# Changes to an antibody Fv against a Wbl-type domain protein

The target is a 4Fe-4S Wbl-type domain-containing protein from Sphingomonadaceae.

Target sequence: MNENDRRFLQGWGDELSPTLDENYELVTGMARVPVCVACPMAQWYKLEHPPSKPSEEPRQATLECFCTAYRGVMYDGRRVVTACDARLDALKSESGDLE

Starting Fv, numbered sequentially along each chain: VH: DVQLQESGPSLVKPSQTLSLTCSVTGDSLSSGLLSWIRKFPGNRLEYMGYVRSSRRTRYNPSLKSRISITRDTSKNQYYLDLNSVTTEDTATYYCANRDLDYWGQGTLVTVSA VL: DIVLTQSPATLSVTPGNSVSLSCRASQSINDYLHWYQQKSHESPRLLIKYASTLESGIPSRFSGSGSGTDFTLSINSVETEDFGMYFCQQGFTRLATFGGGTKLEIK

Co-folded model of the target and the binder:
């Protein structure tokens, strides 16, 4: 993870959604951090992956993000949104509520 | 600059509940996560758990059934309750911020009959 | 859980010499490894964050390196004020874990 992604995540860490906070190791394990981790339009959810055989270790859970602005999945562990006009607009609509 | 201060009893009898307060002054942690950490005799550090501004908590599994961390936003205070203590809970208890770069001075709690 | 193993447990050094302290994680923690100093009767003091970033106000003789599972804290030309305990801590998970510590003492 590059230093800019770490600084971004650190600046927003206390306001992460409940799903991201509860599964923080899945965020810190990302190669790149999408700006969607700190976006009012983001809906984060966790996917569990049951083992193929009962005796096998469970596969690591994954995170996905649905964006209500673009009405689609904008993060599924592959592509990473690093700049987003919809996020900036949503944050401006909430300006002055930094409490 | 944020300042953290632990307070509470220094001596607790076995089977009782250890109750500590962390008071936050100066610049604010009010939107942040507050952690409790303890250091045992012999210099072993253990992260106990946290409470967020939303009051959501997460606890070290080793303490799960015995620990409660709460907050009072109006007093800017945070509380640690550890139930059913034994002599193995003798330690110096610290509160700290999210990034663990601001720590209280610590308070030694001895559990003894 | 993520276990951090520090070595050596004790390190004796003559002031002016340089030392390296090791911290090994039981699984990859990327660069989410932080180093603390704790002197007697004091609270832990953050020295290095994210494996290699020196905290503001910490002398430049301290440096950190590593990523993944193997991390090193180096002190170039140890001074008498540097003696004490050193801990590593992982910030990869919300429930942090600490290494067992290395005691740096005068030889």
């Amino acid at each position: 993870m590059n230093e800019n992604d770490r600084r971004f995540l650190q600046g927003w860490g206390d306001e992460l959604s409940p799903t991201l906070d509860e599964n923080y190791e899945l965020v810190t394990g990302m190669a790149r951090v999408p700006v969607c981790v700190a976006c009012p339009m983001a809906q984060w959810y966790k996917l569990e992956h049951p083992p193929s055989k009962p005796s096998e270790e469970p596969r690591q859970a994954t995170l996905e993000c649905f964006c209500t602005a673009y009405r689609g999945v904008m993060y599924d562990g592959r592509r990473v949104v690093t700049a987003c006009d919809a996020r900036l607009d949503a944050l401006k609509s909430e300006s002055g509520d930094l409490e | 600059d944020v300042q953290l201060q632990e307070s509470g009893p220094s001596l607790v009898k076995p089977s009782q509940t250890l109750s500590l307060t962390c008071s936050v002054t100066g610049d604010s942690l009010s939107s942040g996560l507050l952690s409790w950490i303890r250091k045992f005799p012999g210099n072993r550090l253990e992260y106990m758990g946290y409470v967020r501004s939303s009051r959501r908590t997460r606890y070290n599994p080793s303490l799960k059934s015995r620990i409660s961390i709460t907050r009072d936003t109006s007093k800017n205070q945070y509380y640690l309750d550890l139930n059913s203590v034994t002599t193995e809970d003798t330690a110096t208890y610290y509160c700290a911020n999210r990034d663990l770069d601001y720590w209280g001075q610590g308070t030694l709690v001895t559990v003894s009959a | 859980d993520i276990v951090l193993t520090q070595s050596p447990a004790t390190l004796s050094v003559t002031p002016g010499n340089s030392v390296s302290l090791s911290c090994r994680a039981s699984q990859s923690i990327n660069d989410y490894l932080h180093w603390y100093q704790q002197k007697s009767h004091e609270s832990p003091r953050l020295l290095i964050k994210y494996a290699s970033t020196l905290e503001s106000g910490i002398p430049s003789r301290f440096s950190g390196s590593g990523s993944g599972t193997d991390f090193t804290l180096s002190i170039n030309s140890v001074e008498t004020e540097d003696f004490g305990m050193y801990f590593c801590q992982q910030g990869f998970t919300r429930l942090a874990t600490f290494g067992g510590g290395t005691k740096l003492e005068i030889k």

All structures and outcomes here are computed by a structural model, so they are plausible but untested by experiment.

## 1. Light-chain Y32Q

Light-chain Tyr32, in CDR-L1, rests against target Met1 and Thr28. With glutamine there, the mutant is predicted to bind more weakly than the starting design, which is kept. The model cannot place it reliably on the target. A flexible polar side chain probably makes a poor substitute for a flat ring against these partly nonpolar neighbours.

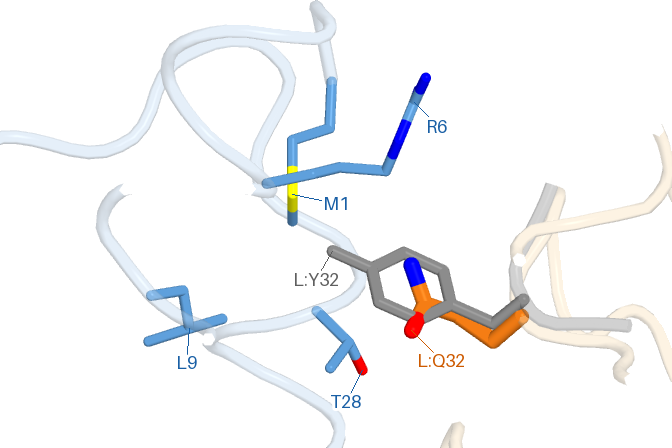
Light-chain Y32Q near target Met1, Arg6, Leu9 and Thr28, with the old side chain gray, the new one orange and target residues blue. The close-ups each come from a single predicted structure, whose polar contacts are dashed; the text goes by what most predictions agree on, which may be fewer bonds.

## 2. Heavy-chain R98S

Heavy-chain Arg98, in CDR-H3, hydrogen-bonds to the backbone of target Gln10 and forms a salt bridge with target Asp14. The prediction is essentially unchanged, so arginine stays. Ser98 hydrogen-bonds to Asp14, and heavy-chain Arg58 gains a bond to the target Asp21 backbone, which together may offset the lost contacts.

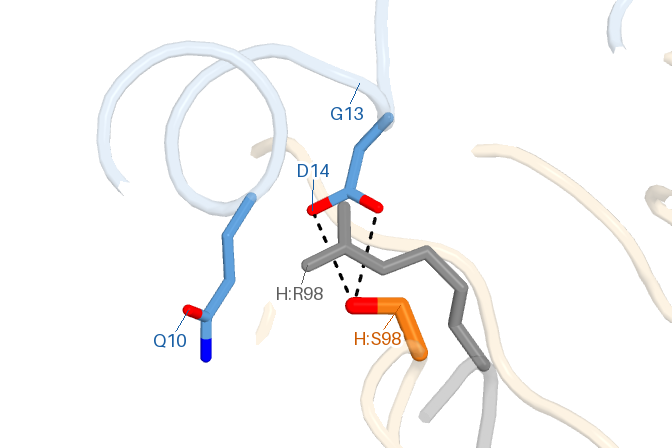
Heavy-chain R98S beside target Gln10, Gly13 and Asp14.

## 3. Light-chain Y32F

This change removes the hydroxyl from light-chain Tyr32, which lies against target Met1 and Thr28. The result is a large predicted gain, and the mutant becomes the best design so far. Phe32 touches the same two residues, so new contacts do not explain it. Given the glutamine result, the site seems to suit an aromatic ring, while the hydroxyl may be costly to shield from water.

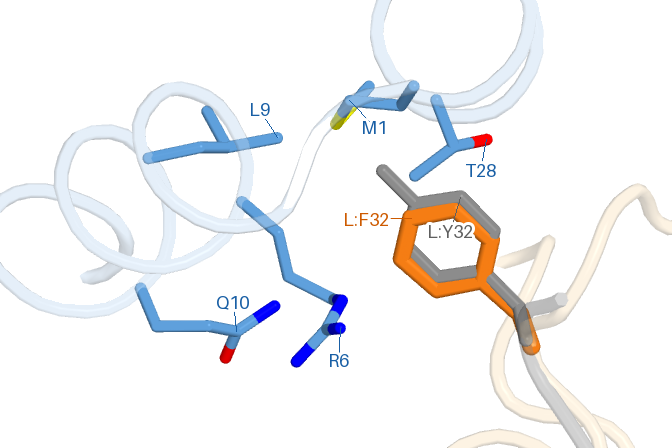
Light-chain Y32F among target Met1, Arg6, Leu9, Gln10 and Thr28.

## 4. Heavy-chain D99I

Heavy-chain Asp99, in CDR-H3, only grazes target Gln10. The mutant comes out behind in the prediction and is dropped. Ile99 packs against Gln10, but light-chain Tyr50 stops doing so. The change may simply trade one contact for another while putting a greasy group beside a polar amide.

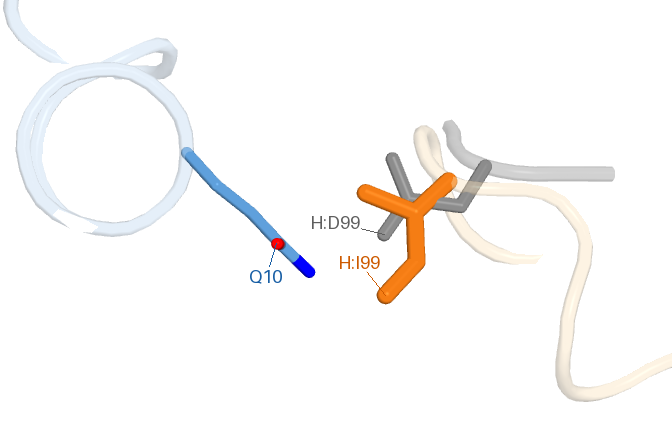
Heavy-chain D99I next to target Gln10.

## 5. Light-chain T93K

Light-chain Thr93, in CDR-L3, has marginal contact with target Tyr24 and Glu25. Lysine brings a large predicted loss and is not kept. No dependable binding geometry emerges. Although a positive charge looks complementary to Glu25, the long side chain may not fit this part of the loop.

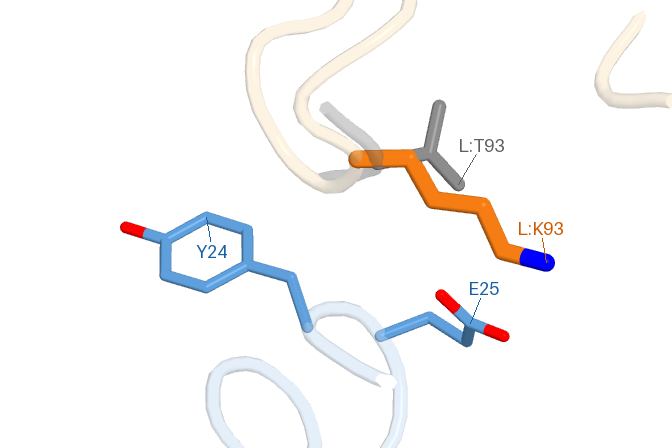
Light-chain T93K, overlaid on the earlier design's pose, with target Tyr24 and Glu25.

## 6. Heavy-chain R52T

Heavy-chain Arg52, in CDR-H2, forms salt bridges with target Asp14 and Asp21, packs against Asp14 and hydrogen-bonds to the target Gly13 backbone. The mutant draws level in the prediction, and arginine is retained. Thr52 keeps only the packing on Asp14. Neighbours appear to compensate: heavy-chain Leu33 meets Asp14, while heavy-chain Arg56 and Arg58 bond to the backbones of target Leu16 and Asp21, respectively.

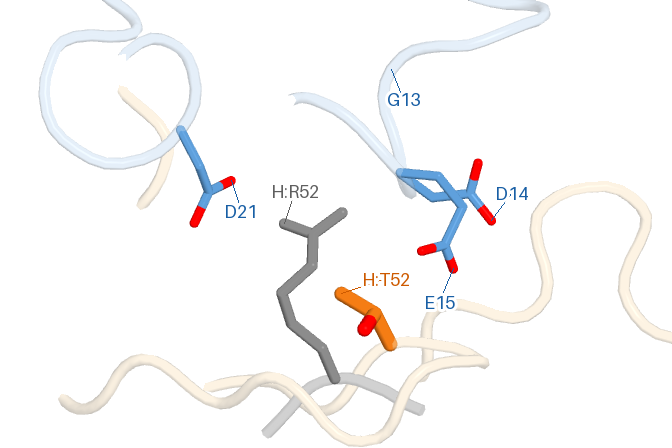
Heavy-chain R52T with target Gly13, Asp14, Glu15 and Asp21.

## 7. Light-chain R94K

Light-chain Arg94, in CDR-L3, pairs with target Asp21 in a salt bridge and lies against target Tyr24. The lysine mutant is predicted to bind much more weakly and is discarded. Its position on the target is uncertain. Since the charge is preserved, what probably matters is arginine's flat guanidinium group, which can engage a carboxylate and lean on an aromatic ring at once.

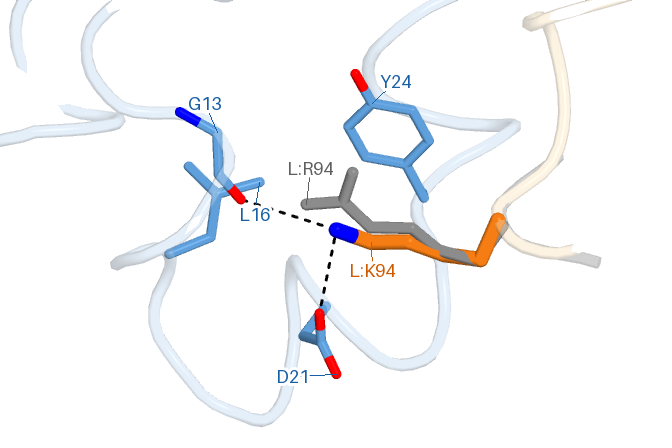
Light-chain R94K near target Gly13, Leu16, Asp21 and Tyr24.

## 8. Heavy-chain R58T

In the best design so far, heavy-chain Arg58 of CDR-H2 just brushes target Asp21 and Glu22. Threonine makes no appreciable difference to the prediction and is not adopted. It has no persistent target contact, which suggests that the arginine contributes little despite the acids nearby.

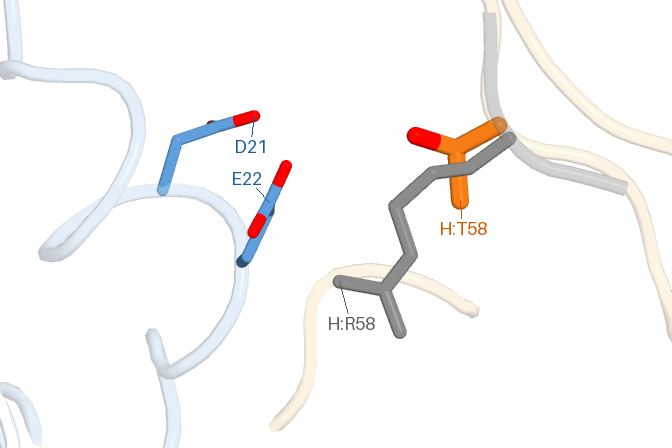
Heavy-chain R58T beside target Asp21 and Glu22.

## 9. Heavy-chain S31G

Heavy-chain Ser31, in CDR-H1, makes faint contact with target Asp14. The mutant comes out ahead in the prediction and is carried forward. The Gly31 backbone hydrogen-bonds to the backbone of target Gly13, and heavy-chain Arg56 gains salt bridges with target Glu15 and Asp21. Removing the side chain likely lets the two loops approach more closely or adopt a better-matched shape.

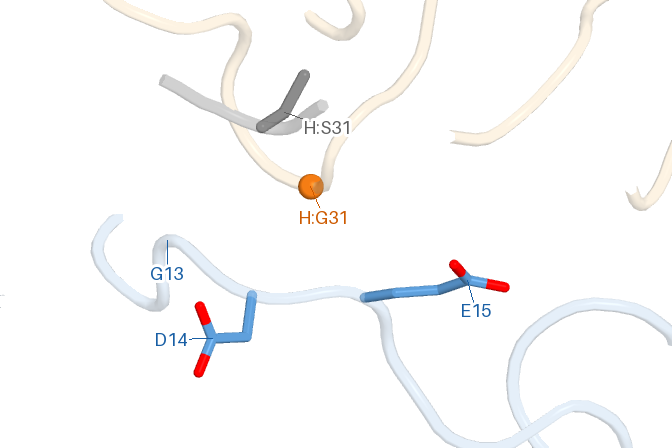
Heavy-chain S31G, with the old binder overlaid on the new pose, near target Gly13, Asp14 and Glu15.

## 10. Heavy-chain R58N

Heavy-chain Arg58 still sits at the fringe of target Asp21 and Glu22. With asparagine, predicted binding is about the same, so the best design so far stands. Asn58 holds no lasting contact, perhaps because it is too short, like threonine. Light-chain Asp31 and Phe32 pick up packing on target Arg6 without evident benefit.

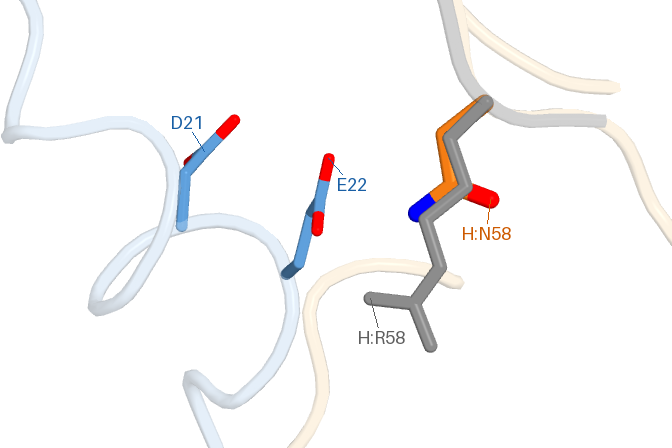
Heavy-chain R58N with target Asp21 and Glu22.

## 11. Heavy-chain R98T

Heavy-chain Arg98 now hydrogen-bonds to the backbones of target Gln10 and Trp12, and to the Gln10 side chain. Threonine gives a predicted loss and is set aside. It scarcely reaches target Asp14, and the bonds from heavy-chain Gly31 to target Gly13 and from heavy-chain Ser54 to target Glu15 disappear, though other backbone bonds form.

Serine was tolerated here, but it bonded to Asp14 and was tried in the starting design. Arginine may matter more in the current loop arrangement, or threonine may be less able to make a replacement bond.

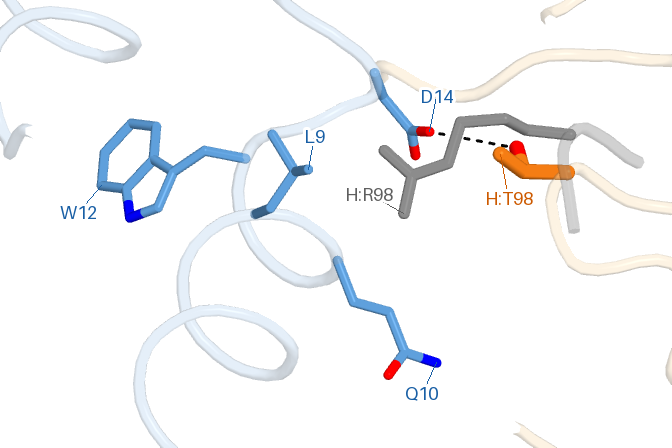
Heavy-chain R98T among target Leu9, Gln10, Trp12 and Asp14.

## 12. Heavy-chain S54F

Heavy-chain Ser54, in CDR-H2, hydrogen-bonds to target Glu15. The mutant falls far behind in the prediction, and serine stays. Phe54 finds no stable partner. Heavy-chain Gly31 shifts its bond from target Gly13 to Asp14, and heavy-chain Tyr50 loses its bond to target Asp21. The bulky ring cannot replace the hydroxyl's bond and probably disturbs the fit along this acidic loop.

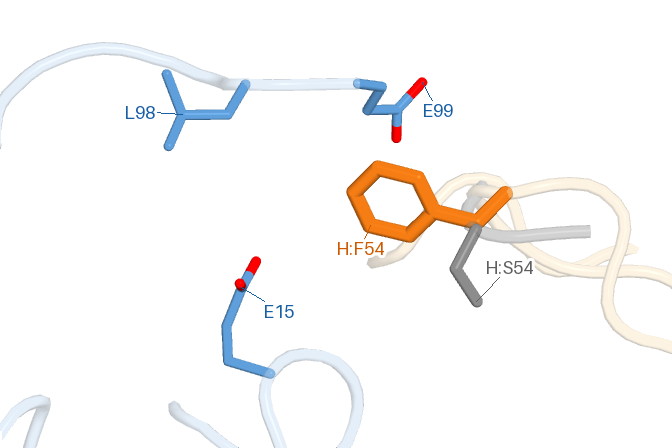
Heavy-chain S54F with target Glu15, Leu98 and Glu99.

## 13. Heavy-chain R58Q

Glutamine replaces heavy-chain Arg58, which has only glancing contact with target Asp21 and Glu22. This mutant is predicted to bind more tightly and becomes the best design so far. Gln58 hydrogen-bonds to the Asp21 backbone. Its amide extends one carbon further than asparagine's, which plausibly supplies the reach that the shorter replacements lack, with less flexibility than arginine.

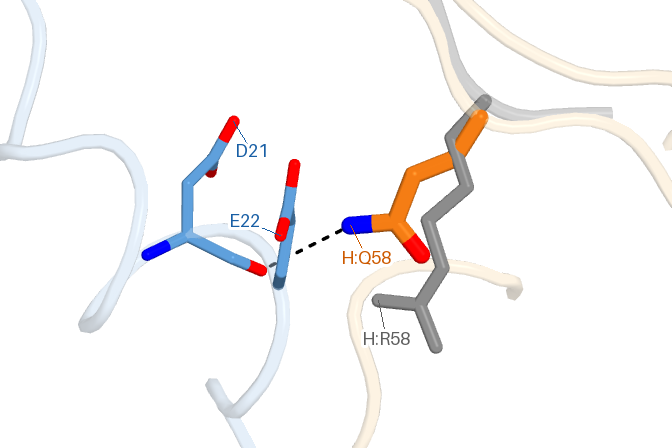
Heavy-chain R58Q next to target Asp21 and Glu22.

## 14. Light-chain F32W

Light-chain Phe32 packs against target Met1 and Thr28. Tryptophan leaves the prediction roughly where it was, and phenylalanine is kept. Trp32 additionally reaches target Arg6, Leu9 and Gln10. However, light-chain Asn30 loses its bond to the Thr28 backbone and light-chain Tyr50 loses its packing on Gln10. The larger ring seems to gain contact at its neighbours' expense.

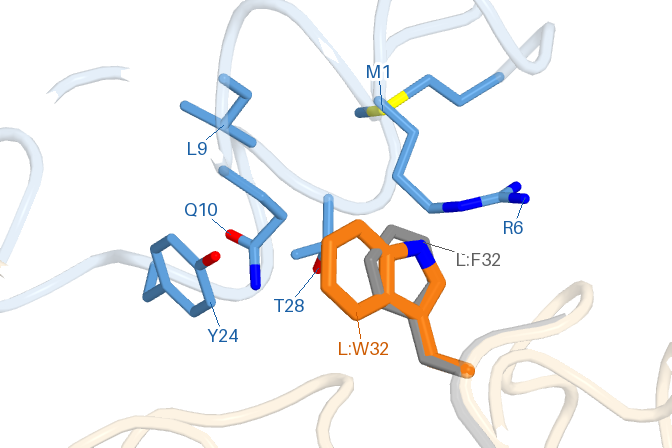
Light-chain F32W among target Met1, Arg6, Leu9, Gln10, Tyr24 and Thr28.

## 15. Light-chain T93R

Light-chain Thr93 skims target Tyr24 and Glu25. The predicted loss with arginine is large, and the change is dropped. Arg93 forms a salt bridge and a backbone hydrogen bond with target Asp21 and packs against Asp21 and Tyr24, but the Fv binds in a different pose. Those are the partners of light-chain Arg94, so the two may compete. As with lysine, a long cationic side chain appears incompatible with the existing fit.

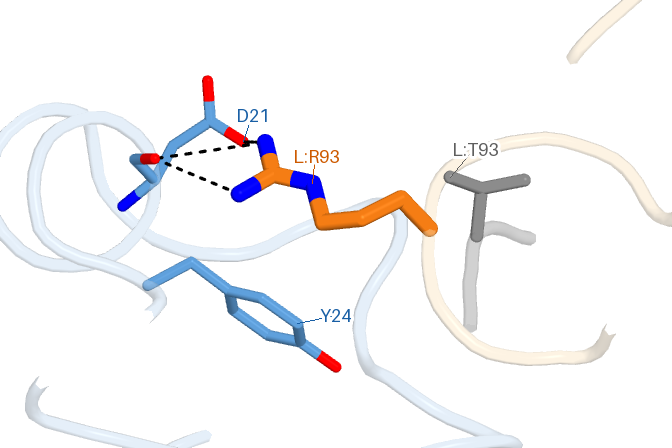
Light-chain T93R, with the old binder overlaid on the new pose, beside target Asp21 and Tyr24.

## 16. Heavy-chain S30A

Heavy-chain Ser30, in CDR-H1, lightly touches target Gly13. Alanine yields neither a predicted gain nor a loss and is not carried forward. It is just as peripheral, so the hydroxyl seems dispensable. The backbone bond from heavy-chain Ser54 to target Glu15 is lost at no apparent cost.

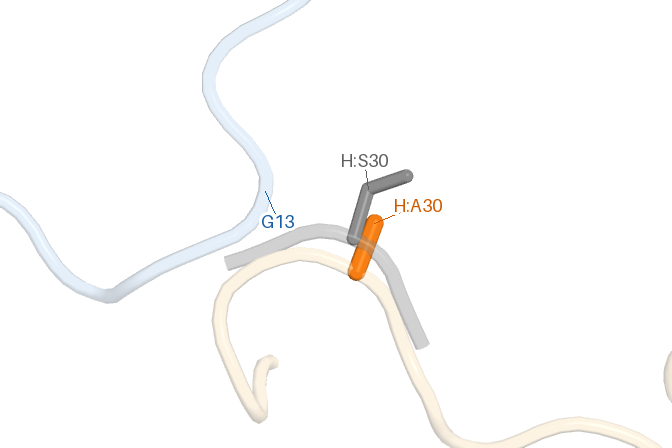
Heavy-chain S30A near target Gly13.

## 17. Light-chain G91Y

Light-chain Gly91, in CDR-L3, is barely in contact with target Tyr24 and Thr28. The tyrosine mutant comes out far behind in the prediction and is not kept. Tyr91 only grazes Tyr24. The backbone bond from heavy-chain Ser54 to target Glu15 goes, but it also does in the neutral S30A mutant, so the contacts do not explain the loss. The ring may distort a loop that needs glycine's small size or backbone freedom.

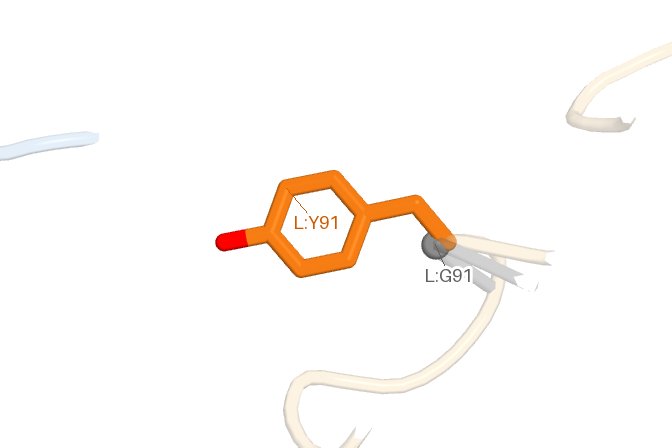
Light-chain G91Y, with no target residue close enough to be drawn.

## The best design and what the predictions favor

The best design overall carries heavy-chain S31G+R58Q and light-chain Y32F. It is predicted to bind much more tightly than the starting Fv, with a confidently modelled interface.

Final sequence: VH: DVQLQESGPSLVKPSQTLSLTCSVTGDSLSGGLLSWIRKFPGNRLEYMGYVRSSRRTQYNPSLKSRISITRDTSKNQYYLDLNSVTTEDTATYYCANRDLDYWGQGTLVTVSA VL: DIVLTQSPATLSVTPGNSVSLSCRASQSINDFLHWYQQKSHESPRLLIKYASTLESGIPSRFSGSGSGTDFTLSINSVETEDFGMYFCQQGFTRLATFGGGTKLEIK

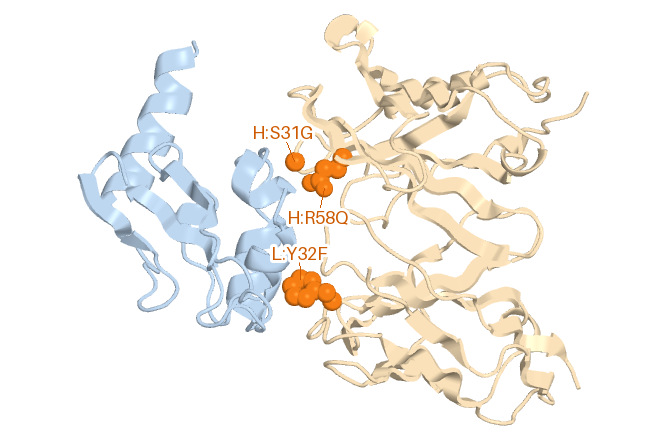
The whole final complex, with the target pale blue, the binder pale orange and the side chains that differ from the start as orange spheres.

Against target Met1 and Thr28, the predictions favor an aromatic ring without a hydroxyl at light-chain position 32. Phenylalanine is enough, and tryptophan adds no net benefit. Light-chain Phe92 covers target Glu25, Thr28 and Gly29, and light-chain Asp31 and Tyr50 engage target Arg6, though none of these three binder residues is varied.

Target Asp21 is the polar hub. The predictions favor arginine at light-chain position 94, spanning Asp21 and Tyr24, and glutamine at heavy-chain position 58 to reach the Asp21 backbone. Heavy-chain Tyr50 and Arg52 also bond to Asp21, although Arg52 appears replaceable.

Along the target stretch from Gln10 to Glu15, they favor glycine at heavy-chain position 31, a small hydrogen-bonding residue at 54 and, in this arrangement, arginine at 98.

They disfavor glutamine at light-chain position 32, lysine at 94, long cationic side chains at 93 and a bulky ring at 91, as well as phenylalanine at heavy-chain position 54 and isoleucine at 99. The target surface is acidic, but adding positive charge or extra contacts is not enough: the predicted gains come from modest changes that refine the fit.